User: A lone tryptophan sits among the helices of this site on the UPF0122 protein EDD62_0478 from Abyssicoccus albus.

The target sequence is: MSQSIEDIIYINELIDMYNPFLSEKQQKYLDLYYAKDYSLTEISELYHISKQAVSNNLSRTIQQLEEYEQTTQWLQKKLDIQKQLHSIQRQIEKIYSDSTESHHTLKEKDELKESIDDLLNIVNTL

The starting minibinder, 66 residues in two helices, is: DKKEIKKDLEKIMDKIKYILRQFNMMLRRQKKKKKGKGDGPDKLIKKLKKAIELLEILLKLIKMLS

This is the structural model for those sequences.
Amino acid sequence: MSQSIEDIIYINELIDMYNPFLSEKQQKYLDLYYAKDYSLTEISELYHISKQAVSNNLSRTIQQLEEYEQTTQWLQKKLDIQKQLHSIQRQIEKIYSDSTESHHTLKEKDELKESIDDLLNIVNTL
Amino acid sequence: DKKEIKKDLEKIMDKIKYILRQFNMMLRRQKKKKKGKGDGPDKLIKKLKKAIELLEILLKLIKMLS
């Protein structure tokens, strides 16, 4: 399985989103390979099956994750929402940097930024 | 300029309303799946409800500033 760094990041995002919908066996193989950096050989030895059987299981599981995403678009929606929240943060900075320094104005900016930060923390852990 | 600030705040409100719509759609789909499912979607449903609540609060705060 030859995969770029961007591909690995994307696969881990799919795992984070859809892992609860997979079987325990699928979850364990993904955890060993992608989270714990076990090689295909190490997994095959641990479970006493062929390296090809491990590779086939991982490939089918990744295809299933991609099918979940193709159907629901949950990961893409999460990423788009994160983009929009960051865009909102930048717009708030722009609005309040043009208005100067009243103590009241800075407090309003800080309250809005804090609310958006709270929201980003929730979205980031979806 | 007060008119320009109001226009920028309206753009922010429109983006929040868009995000609210997406979270509500996600929530509705998860409630449909839960009819035949166990625990997996419950965490996501709770997080979506919290995000919606915070977005509604944020929308009200921005409205008060406009």
């Amino acid at each position: 399985m030859s995969q770029s760094i961007e591909d690995i990041i994307y696969i881990n995002e799919l795992i984070d989103m859809y892992n609860p919908f997979l079987s325990e066996k699928q979850q364990k193989y993904l955890d060993l390979y992608y989270a714990k950096d076990y090689s295909l050989t190490e997994i095959s030895e641990l479970y006493h099956i062929s390296k090809q059987a491990v590779s086939n299981n991982l490939s089918r599981t990744i295809q299933q994750l991609e099918e979940y995403e193709q159907t629901t678009q949950w990961l893409q929606k999460k990423l788009d929402i994160q983009k929009q929240l960051h865009s909102i943060q930048r717009q708030i900075e722009k609005i309040y940097s043009d208005s100067t320094e009243s103590h009241h104005t800075l407090k309003e900016k800080d309250e809005l930024k804090e609310s958006i930060d709270d929201l980003l923390n929730i979205v980031n852990t979806l | 300029d007060k008119k320009e600030i109001k226009k920028d705040l309206e753009k922010i409100m429109d983006k929040i309303k868009y995000i609210l719509r997406q979270f509500n759609m996600m929530l509705r789909r998860q409630k449909k799946k839960k009819k035949g499912k166990g625990d997996g979607p419950d965490k996501l449903i709770k997080k979506l409800k919290k995000a919606i609540e915070l977005l509604e609060i944020l929308l009200k705060l921005i409205k008060m500033l406009s």

How do the two meet?

Advisor: Binder Met26 rests on that tryptophan, target Trp74, and binder Lys15 hydrogen-bonds to target Gln84. The binder's second helix follows a hydrophobic strip of the target from Leu112 to Leu126. All structures and outcomes here come from computation, with nothing measured by experiment.

User: Binder Ile5, in the first helix, only grazes target Ile95. What does Ile5Phe do?

Advisor: The design ranks about the same, so the start remains the current lead. The ring settles against Ile95, but this extra contact at the end of the interface seems to add little.

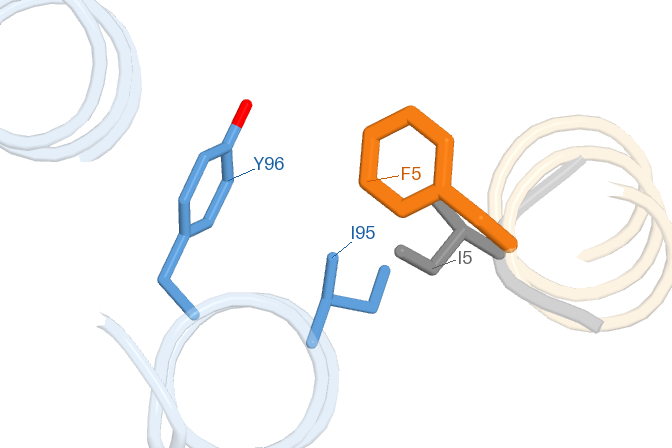
Ile5Phe beside target Ile95 and Tyr96, with the old side chain gray, the new one orange and target residues blue. Each close-up shows one of several predicted models, with close polar atoms joined by dashes; the text counts only contacts that most of the models share.

User: In the second helix, Leu44 touches target Leu126, Lys50 touches target Ile122, and Ala51 brushes target Leu119 and Ile122. What about Leu44Trp, Lys50Leu and Ala51Leu?

Advisor: This design ranks lower. It has no reliable predicted placement, so its contacts are unknown. Added bulk at 44 or 51 may crowd the interface, though no single swap can be blamed.

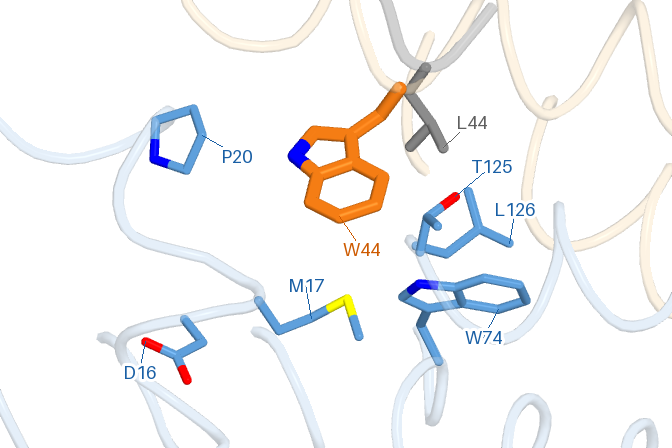
Leu44Trp among target Asp16, Met17, Pro20, Trp74, Thr125 and Leu126.

User: How about Ile5Val, Leu55Phe and Leu65Phe? Ile5 skims target Ile95, while in the second helix Leu55 meets target Leu119 and Leu65 meets target Glu108 and Leu112.

Advisor: By the model, it is less likely to bind, and where it sits is uncertain. Rigid rings may fit poorly where leucines meet the target helix.

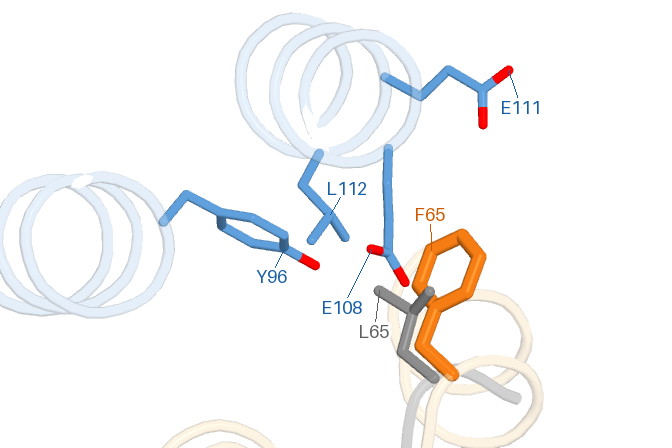
Leu65Phe near target Tyr96, Glu108, Glu111 and Leu112.

User: And Leu65Phe alone, replacing the leucine on target Glu108 and Leu112?

Advisor: That also ranks lower, again without a dependable pose. This swap is enough to hurt, perhaps because the ring's shape suits the spot badly. Whether Leu55Phe also hurts remains open.

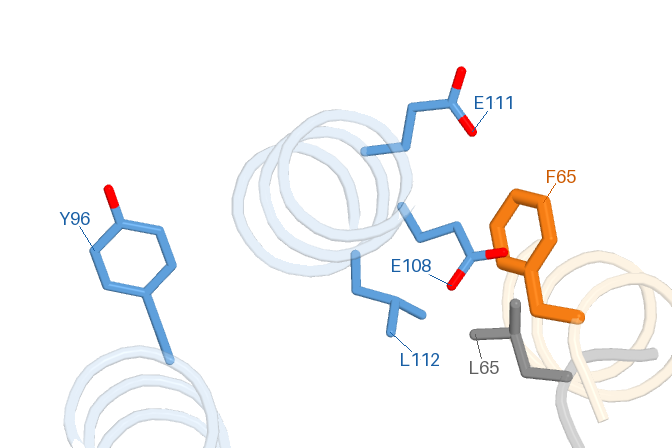
The single swap Leu65Phe, with target Tyr96, Glu108, Glu111 and Leu112.

User: Binder Phe23 has no steady partner, Pro41 grazes target Phe21, and Lys47 hydrogen-bonds to the target's Thr125 backbone while touching Leu126. What follows from Phe23Leu, Pro41Leu and Lys47Arg?

Advisor: The design ranks below the current lead. The model cannot place it with confidence, so there are no contacts to explain the drop or separate the swaps.

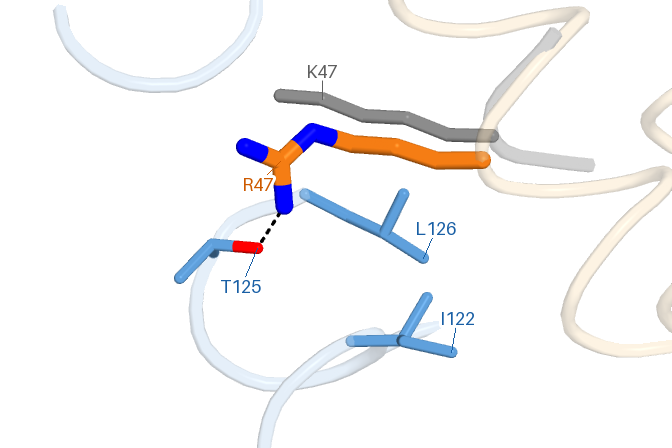
Lys47Arg beside target Ile122, Thr125 and Leu126.

User: Met26, in the first helix, lies on target Trp74. What happens with Met26Phe?

Advisor: Binding becomes less likely, by the model, and no clear pose emerges. Aromatic rings can stack, but flexible methionine may mould to this tryptophan in a way phenylalanine cannot.

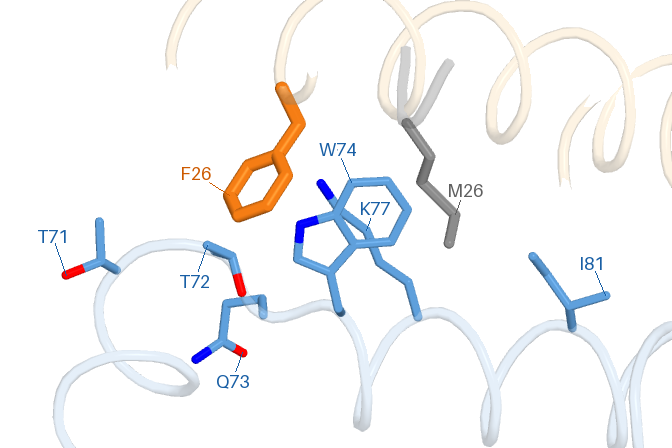
Met26Phe laid onto the earlier design's pose, near target Thr71, Trp74, Lys77 and Ile81.

User: Binder Gln30 brushes target Phe21, Leu44 touches target Leu126, and Leu54 lies against target Asp118 and Leu119. What about Gln30Met, Leu44Val and Leu54Ala?

Advisor: This design ranks far higher and becomes the current lead, carrying all three swaps forward. Met30 reaches target Trp74, Val44 meets target Phe21, and Ala54 keeps Leu119 while leaving Asp118. Binder Ile5 gains target Tyr96, binder Lys33 gains Phe21, and binder Lys15 moves its hydrogen bond from target Gln84 to Gln91.

Methionine plausibly gives the tryptophan nonpolar cover, while the smaller side chains may let the helices settle differently. The credit cannot be divided among them.

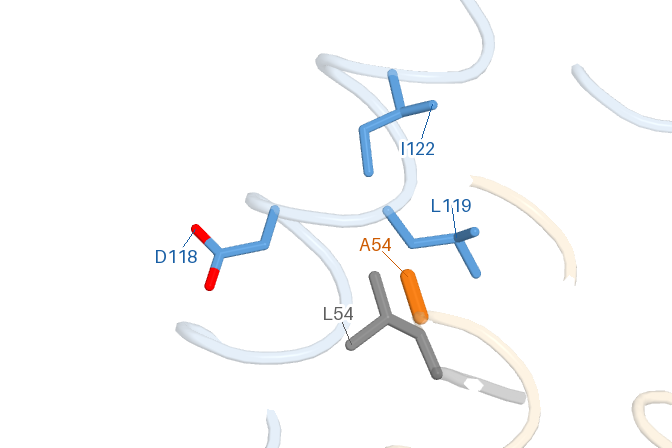
Leu54Ala beside target Asp118, Leu119 and Ile122.

User: Val44 now rests on target Phe21. What does Val44Lys do?

Advisor: The model rates it more likely to bind, so Lys44 joins the current lead. It lies along target Met17 and Pro20 and hydrogen-bonds to the backbone of Leu126, while binder Lys47 adds packing against target Thr125. Lysine probably suits this spot because its carbon chain covers nonpolar surface and its amine reaches the target's chain end.

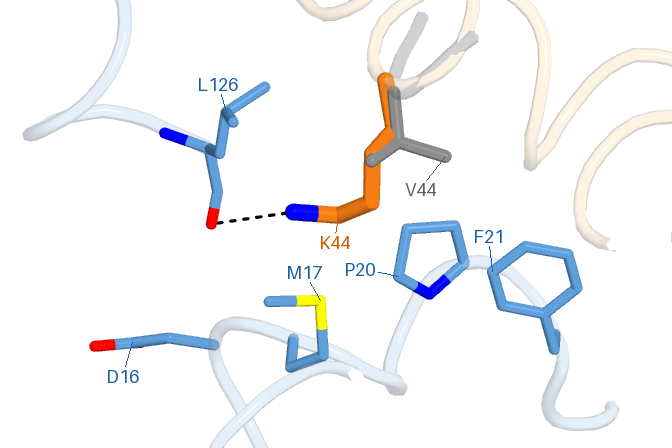
Val44Lys among target Asp16, Met17, Pro20, Phe21 and Leu126.

User: Binder Ile5 touches target Ile95 and Tyr96, Gln22 skims target Lys77 and Ile81, and Gly40 skims target Pro20. How do Ile5Val, Gln22Leu and Gly40Asp fare?

Advisor: Together they rank far lower. Val5 keeps only Ile95, Leu22 presses on target Lys77, Asp80 and Ile81, and Asp40 still hardly reaches Pro20. Binder Lys15 and Tyr18 even gain hydrogen bonds, to target Ser87 and Asp80. The cost could lie in losing Tyr96, putting leucine among charges, or replacing glycine where the second helix begins.

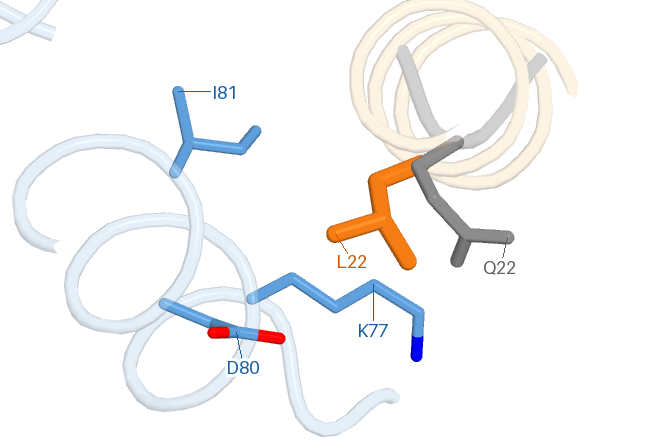
Gln22Leu beside target Lys77, Asp80 and Ile81.

User: Asp8, in the first helix, leans on target Ile95. What about Asp8Asn?

Advisor: The ranking is essentially unchanged, and the current lead stays. Asn8 keeps the same contact, suggesting that the negative charge is dispensable.

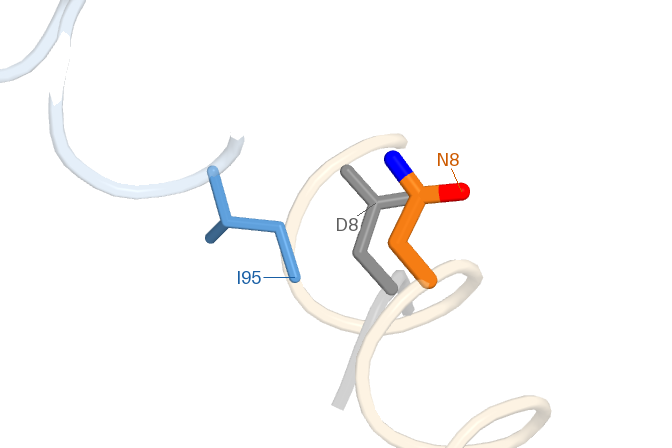
Asp8Asn next to target Ile95.

User: Consider Lys44Arg, Ala51Met and Leu61Gln. Lys44 bridges target Met17, Pro20 and Leu126, Ala51 grazes target Leu119, Ile122 and Val123, and Leu61 touches target Glu111 and Leu112.

Advisor: That design is far less likely to bind, by the model, and has no trustworthy pose. Arginine's broad tip may not reproduce lysine's fit, or methionine may overfill the space at 51, but neither swap is isolated.

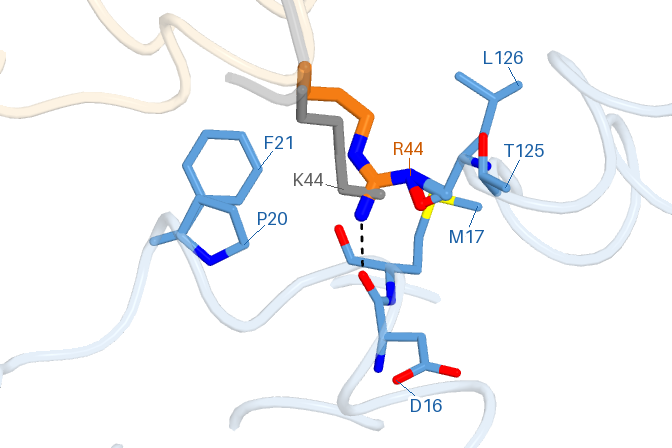
Lys44Arg among target Asp16, Met17, Pro20, Phe21, Thr125 and Leu126.

User: Binder Met26 touches target Trp74 and Lys77, Lys47 holds target Thr125, and Leu65 meets target Glu108 and Leu112. What of Met26Ile, Lys47Gln and Leu65Phe?

Advisor: It ranks lower. Ile26 keeps both partners. Gln47 hydrogen-bonds to target Thr125 and the Ile122 backbone, and lies against Ile122 and Leu126. Phe65 adds target Glu111, but binder Leu61 loses Glu111 and Leu112, and binder Ile62 loses Leu112. The ring may displace its neighbours, which would fit its result alone, though the other swaps could contribute.

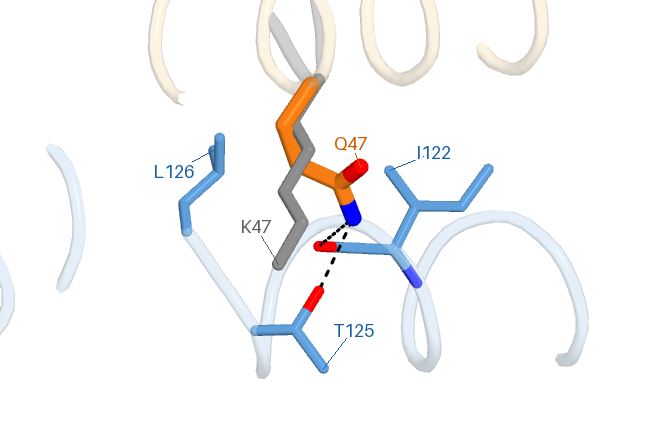
Lys47Gln beside target Ile122, Thr125 and Leu126.

User: Binder Lys15 contacts target Ile88 and Gln91, Lys44 spans target Met17, Pro20 and Leu126, and Leu58 sits on target Ile116. What do Lys15Phe, Lys44Met and Leu58Ser do?

Advisor: The design ranks far below the current lead, and the binder shifts. Phe15 lands on target Trp74, Lys77 and Ile81, Met44 scarcely reaches Leu126, and Ser58 hydrogen-bonds to target Ser115. Binder Ile5, Ile12 and Arg29 lose target Ile95, Ile88 and Thr71, respectively. Removing two hydrogen-bonding amines and a packing leucine probably disrupts the alignment of the helices.

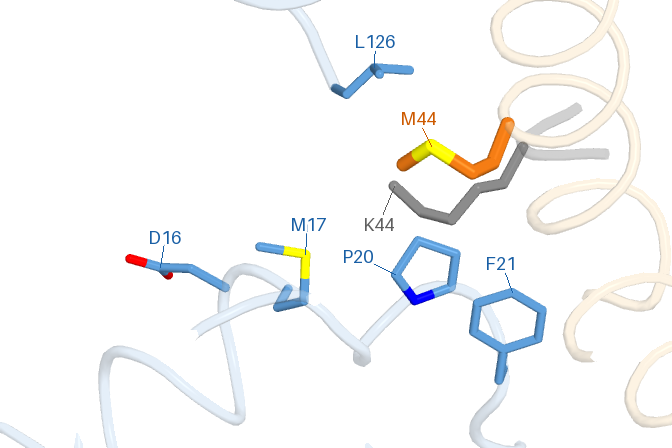
Lys44Met among target Asp16, Met17, Pro20, Phe21 and Leu126.

User: Binder Phe23 now nestles against target Ile81, Val123 and Leu126, Met30 covers target Trp74, and Lys37, in the loop, brushes target Phe21 and Tyr68. How about Phe23Leu, Met30Gln and Lys37Tyr?

Advisor: The model makes binding far less likely. Leu23 keeps only Ile81, Gln30 still touches Trp74, and Tyr37 rests on Phe21. Binder Arg29 loses its bond to target Thr71, and binder Lys33 loses Phe21 and Tyr68. Leucine may be too small to bridge the patch, and glutamine may cover tryptophan less well, but their effects are entangled with the loop swap.

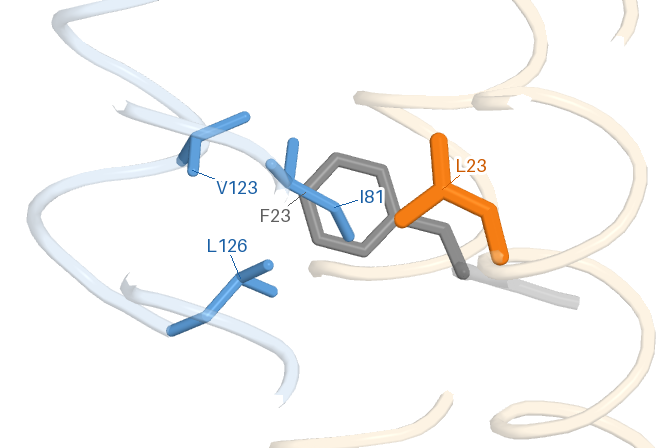
Phe23Leu beside target Ile81, Val123 and Leu126.

User: What about Lys2Gln, Lys37Pro and Leu58Gln? Lys2 has no regular partner, Lys37 skims target Phe21 and Tyr68, and Leu58 touches target Ile116.

Advisor: This one ranks lower. Gln2 and Pro37 make no lasting contact, while Gln58 keeps Ile116 and hydrogen-bonds to target Ser115. As with serine, that bond may not repay placing a polar group on the hydrophobic strip. Proline could also constrain the loop unhelpfully.

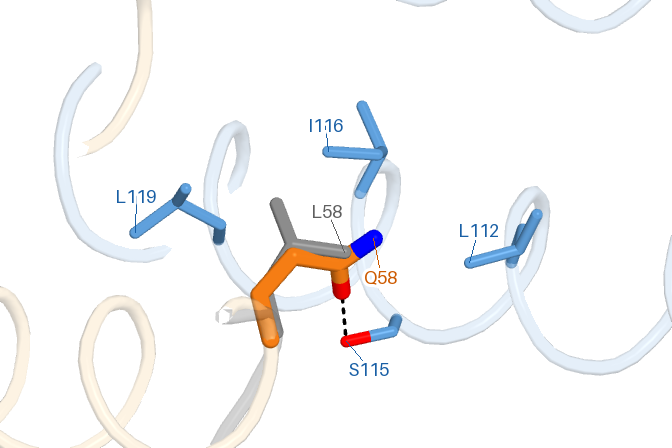
Leu58Gln among target Leu112, Ser115, Ile116 and Leu119.

User: With binder Lys2 free, Asp8 on target Ile95, and Leu65 on target Glu108 and Leu112, what do Lys2Met, Asp8Arg and Leu65Glu give?

Advisor: The design ranks about level with the current lead, which stays. Met2 remains free. Arg8 keeps Ile95 and forms a salt bridge with target Asp98, but approaches the like charge of target Lys94. Glu65 hydrogen-bonds to target Tyr96 and touches Leu106. Binder Leu9 and Ile12 gain contacts while Ile5 and Lys15 lose some, so gains and losses may cancel.

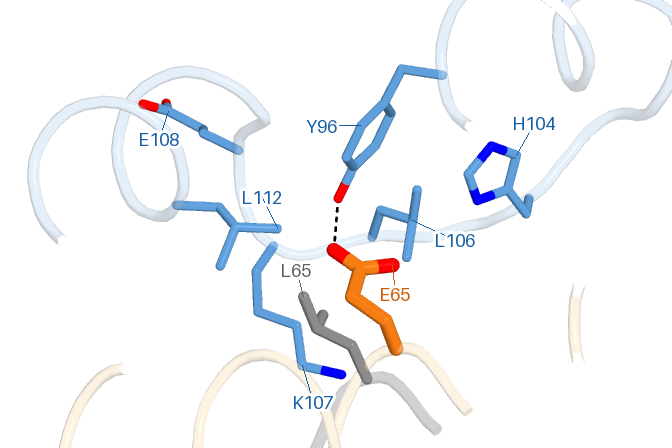
Leu65Glu near target Tyr96, Leu106, Glu108 and Leu112.

User: And Asp8Ile, at that same contact with target Ile95?

Advisor: It is about as likely to bind, by the model, and is not kept. Ile8 touches target Gln91 as well as Ile95, and binder Leu9, Ile12 and Lys15 gain contacts nearby. Position 8 appears to tolerate very different chemistry without rewarding it.

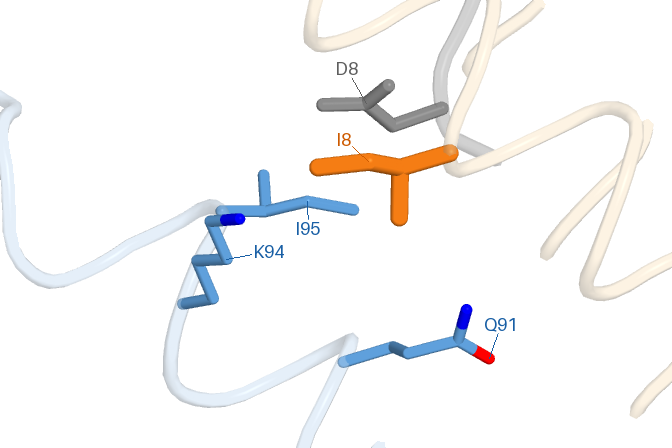
Asp8Ile beside target Gln91, Lys94 and Ile95.

User: Leu61, in the second helix, lies against target Glu111 and Leu112. What does Leu61Asn do?

Advisor: The rank hardly moves, and the current lead stands. Asn61 only grazes Leu112, so the leucine's packing seems expendable. This hints that the earlier drop involving Leu61Gln owes more to the swaps at 44 or 51.

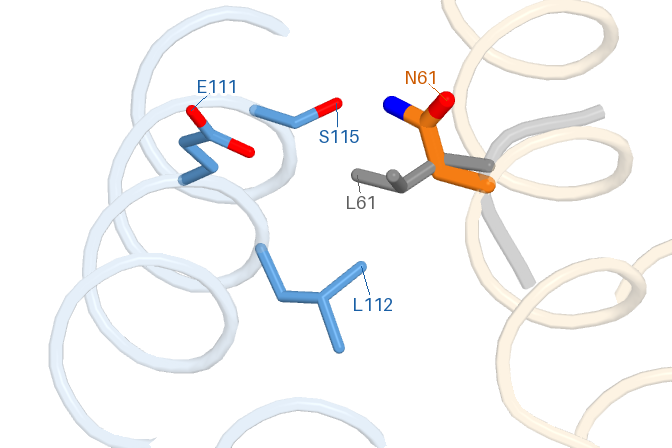
Leu61Asn beside target Glu111, Leu112 and Ser115.

User: Gln22, in the first helix, lightly contacts target Lys77 and Ile81. What about Gln22Glu?

Advisor: It ranks much the same and is not carried forward. Glu22 forms a salt bridge with Lys77, and binder Ile12 gains target Gln91, but binder Ile19 and Leu58 lose target Gln84 and Ile116, respectively. Water competes for surface charges, so the new pair may be worth little.

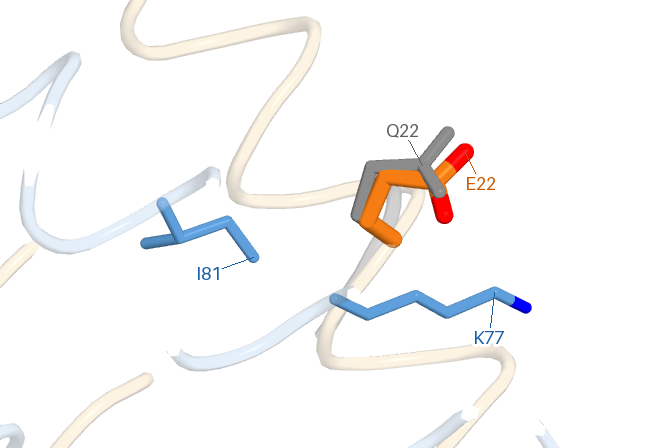
Gln22Glu beside target Lys77 and Ile81.

User: Which design is best overall?

Advisor: The one with Gln30Met, Leu44Lys and Leu54Ala, which ranks far higher than the start and has a confidently predicted interface.

Its sequence is: DKKEIKKDLEKIMDKIKYILRQFNMMLRRMKKKKKGKGDGPDKKIKKLKKAIEALEILLKLIKMLS

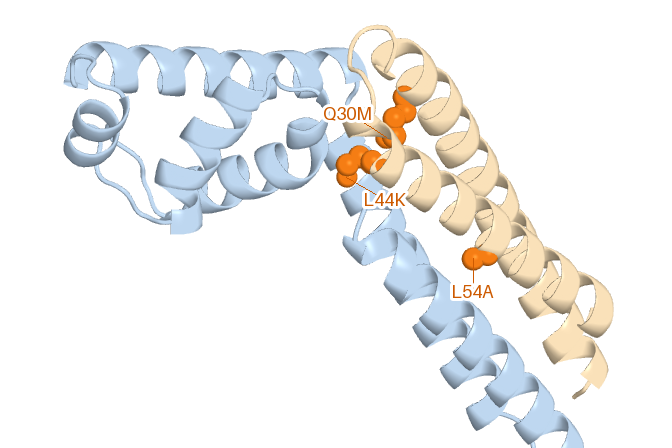
The whole final complex, with the target pale blue, the binder pale orange and side chains that differ from the start as orange spheres.

User: What does this target want from a binder?

Advisor: The predictions favor long, flexible side chains around target Trp74, supplied by binder Met26, Arg29, Met30 and Lys33. They favor lysine at 44, covering target Met17 and Pro20 while bonding to the Leu126 backbone, the only gain traced to a single swap. Binder Lys15 and Lys47 add hydrogen bonds to target Gln91 and Thr125.

The rest is largely hydrophobic. Binder Ile5, Ile12 and Ile19 follow the target helix from Tyr96 to Ile81, and the ring of Phe23 bridges target Ile81, Val123 and Leu126. Binder Leu55, Leu58, Ile62 and Leu65 follow the target strip from Leu119 to Leu112, with small alanines apparently suiting 51 and 54.

The predictions disfavor phenylalanine at 26 or 65. Less certainly, since the evidence comes from combined swaps, they disfavor bulk at 51, a smaller residue at 23 and polar residues at 58. Position 8 is permissive, 61 accepts asparagine, and neither extra packing near target Ile95 nor a salt bridge to Lys77 is enough to raise the rank.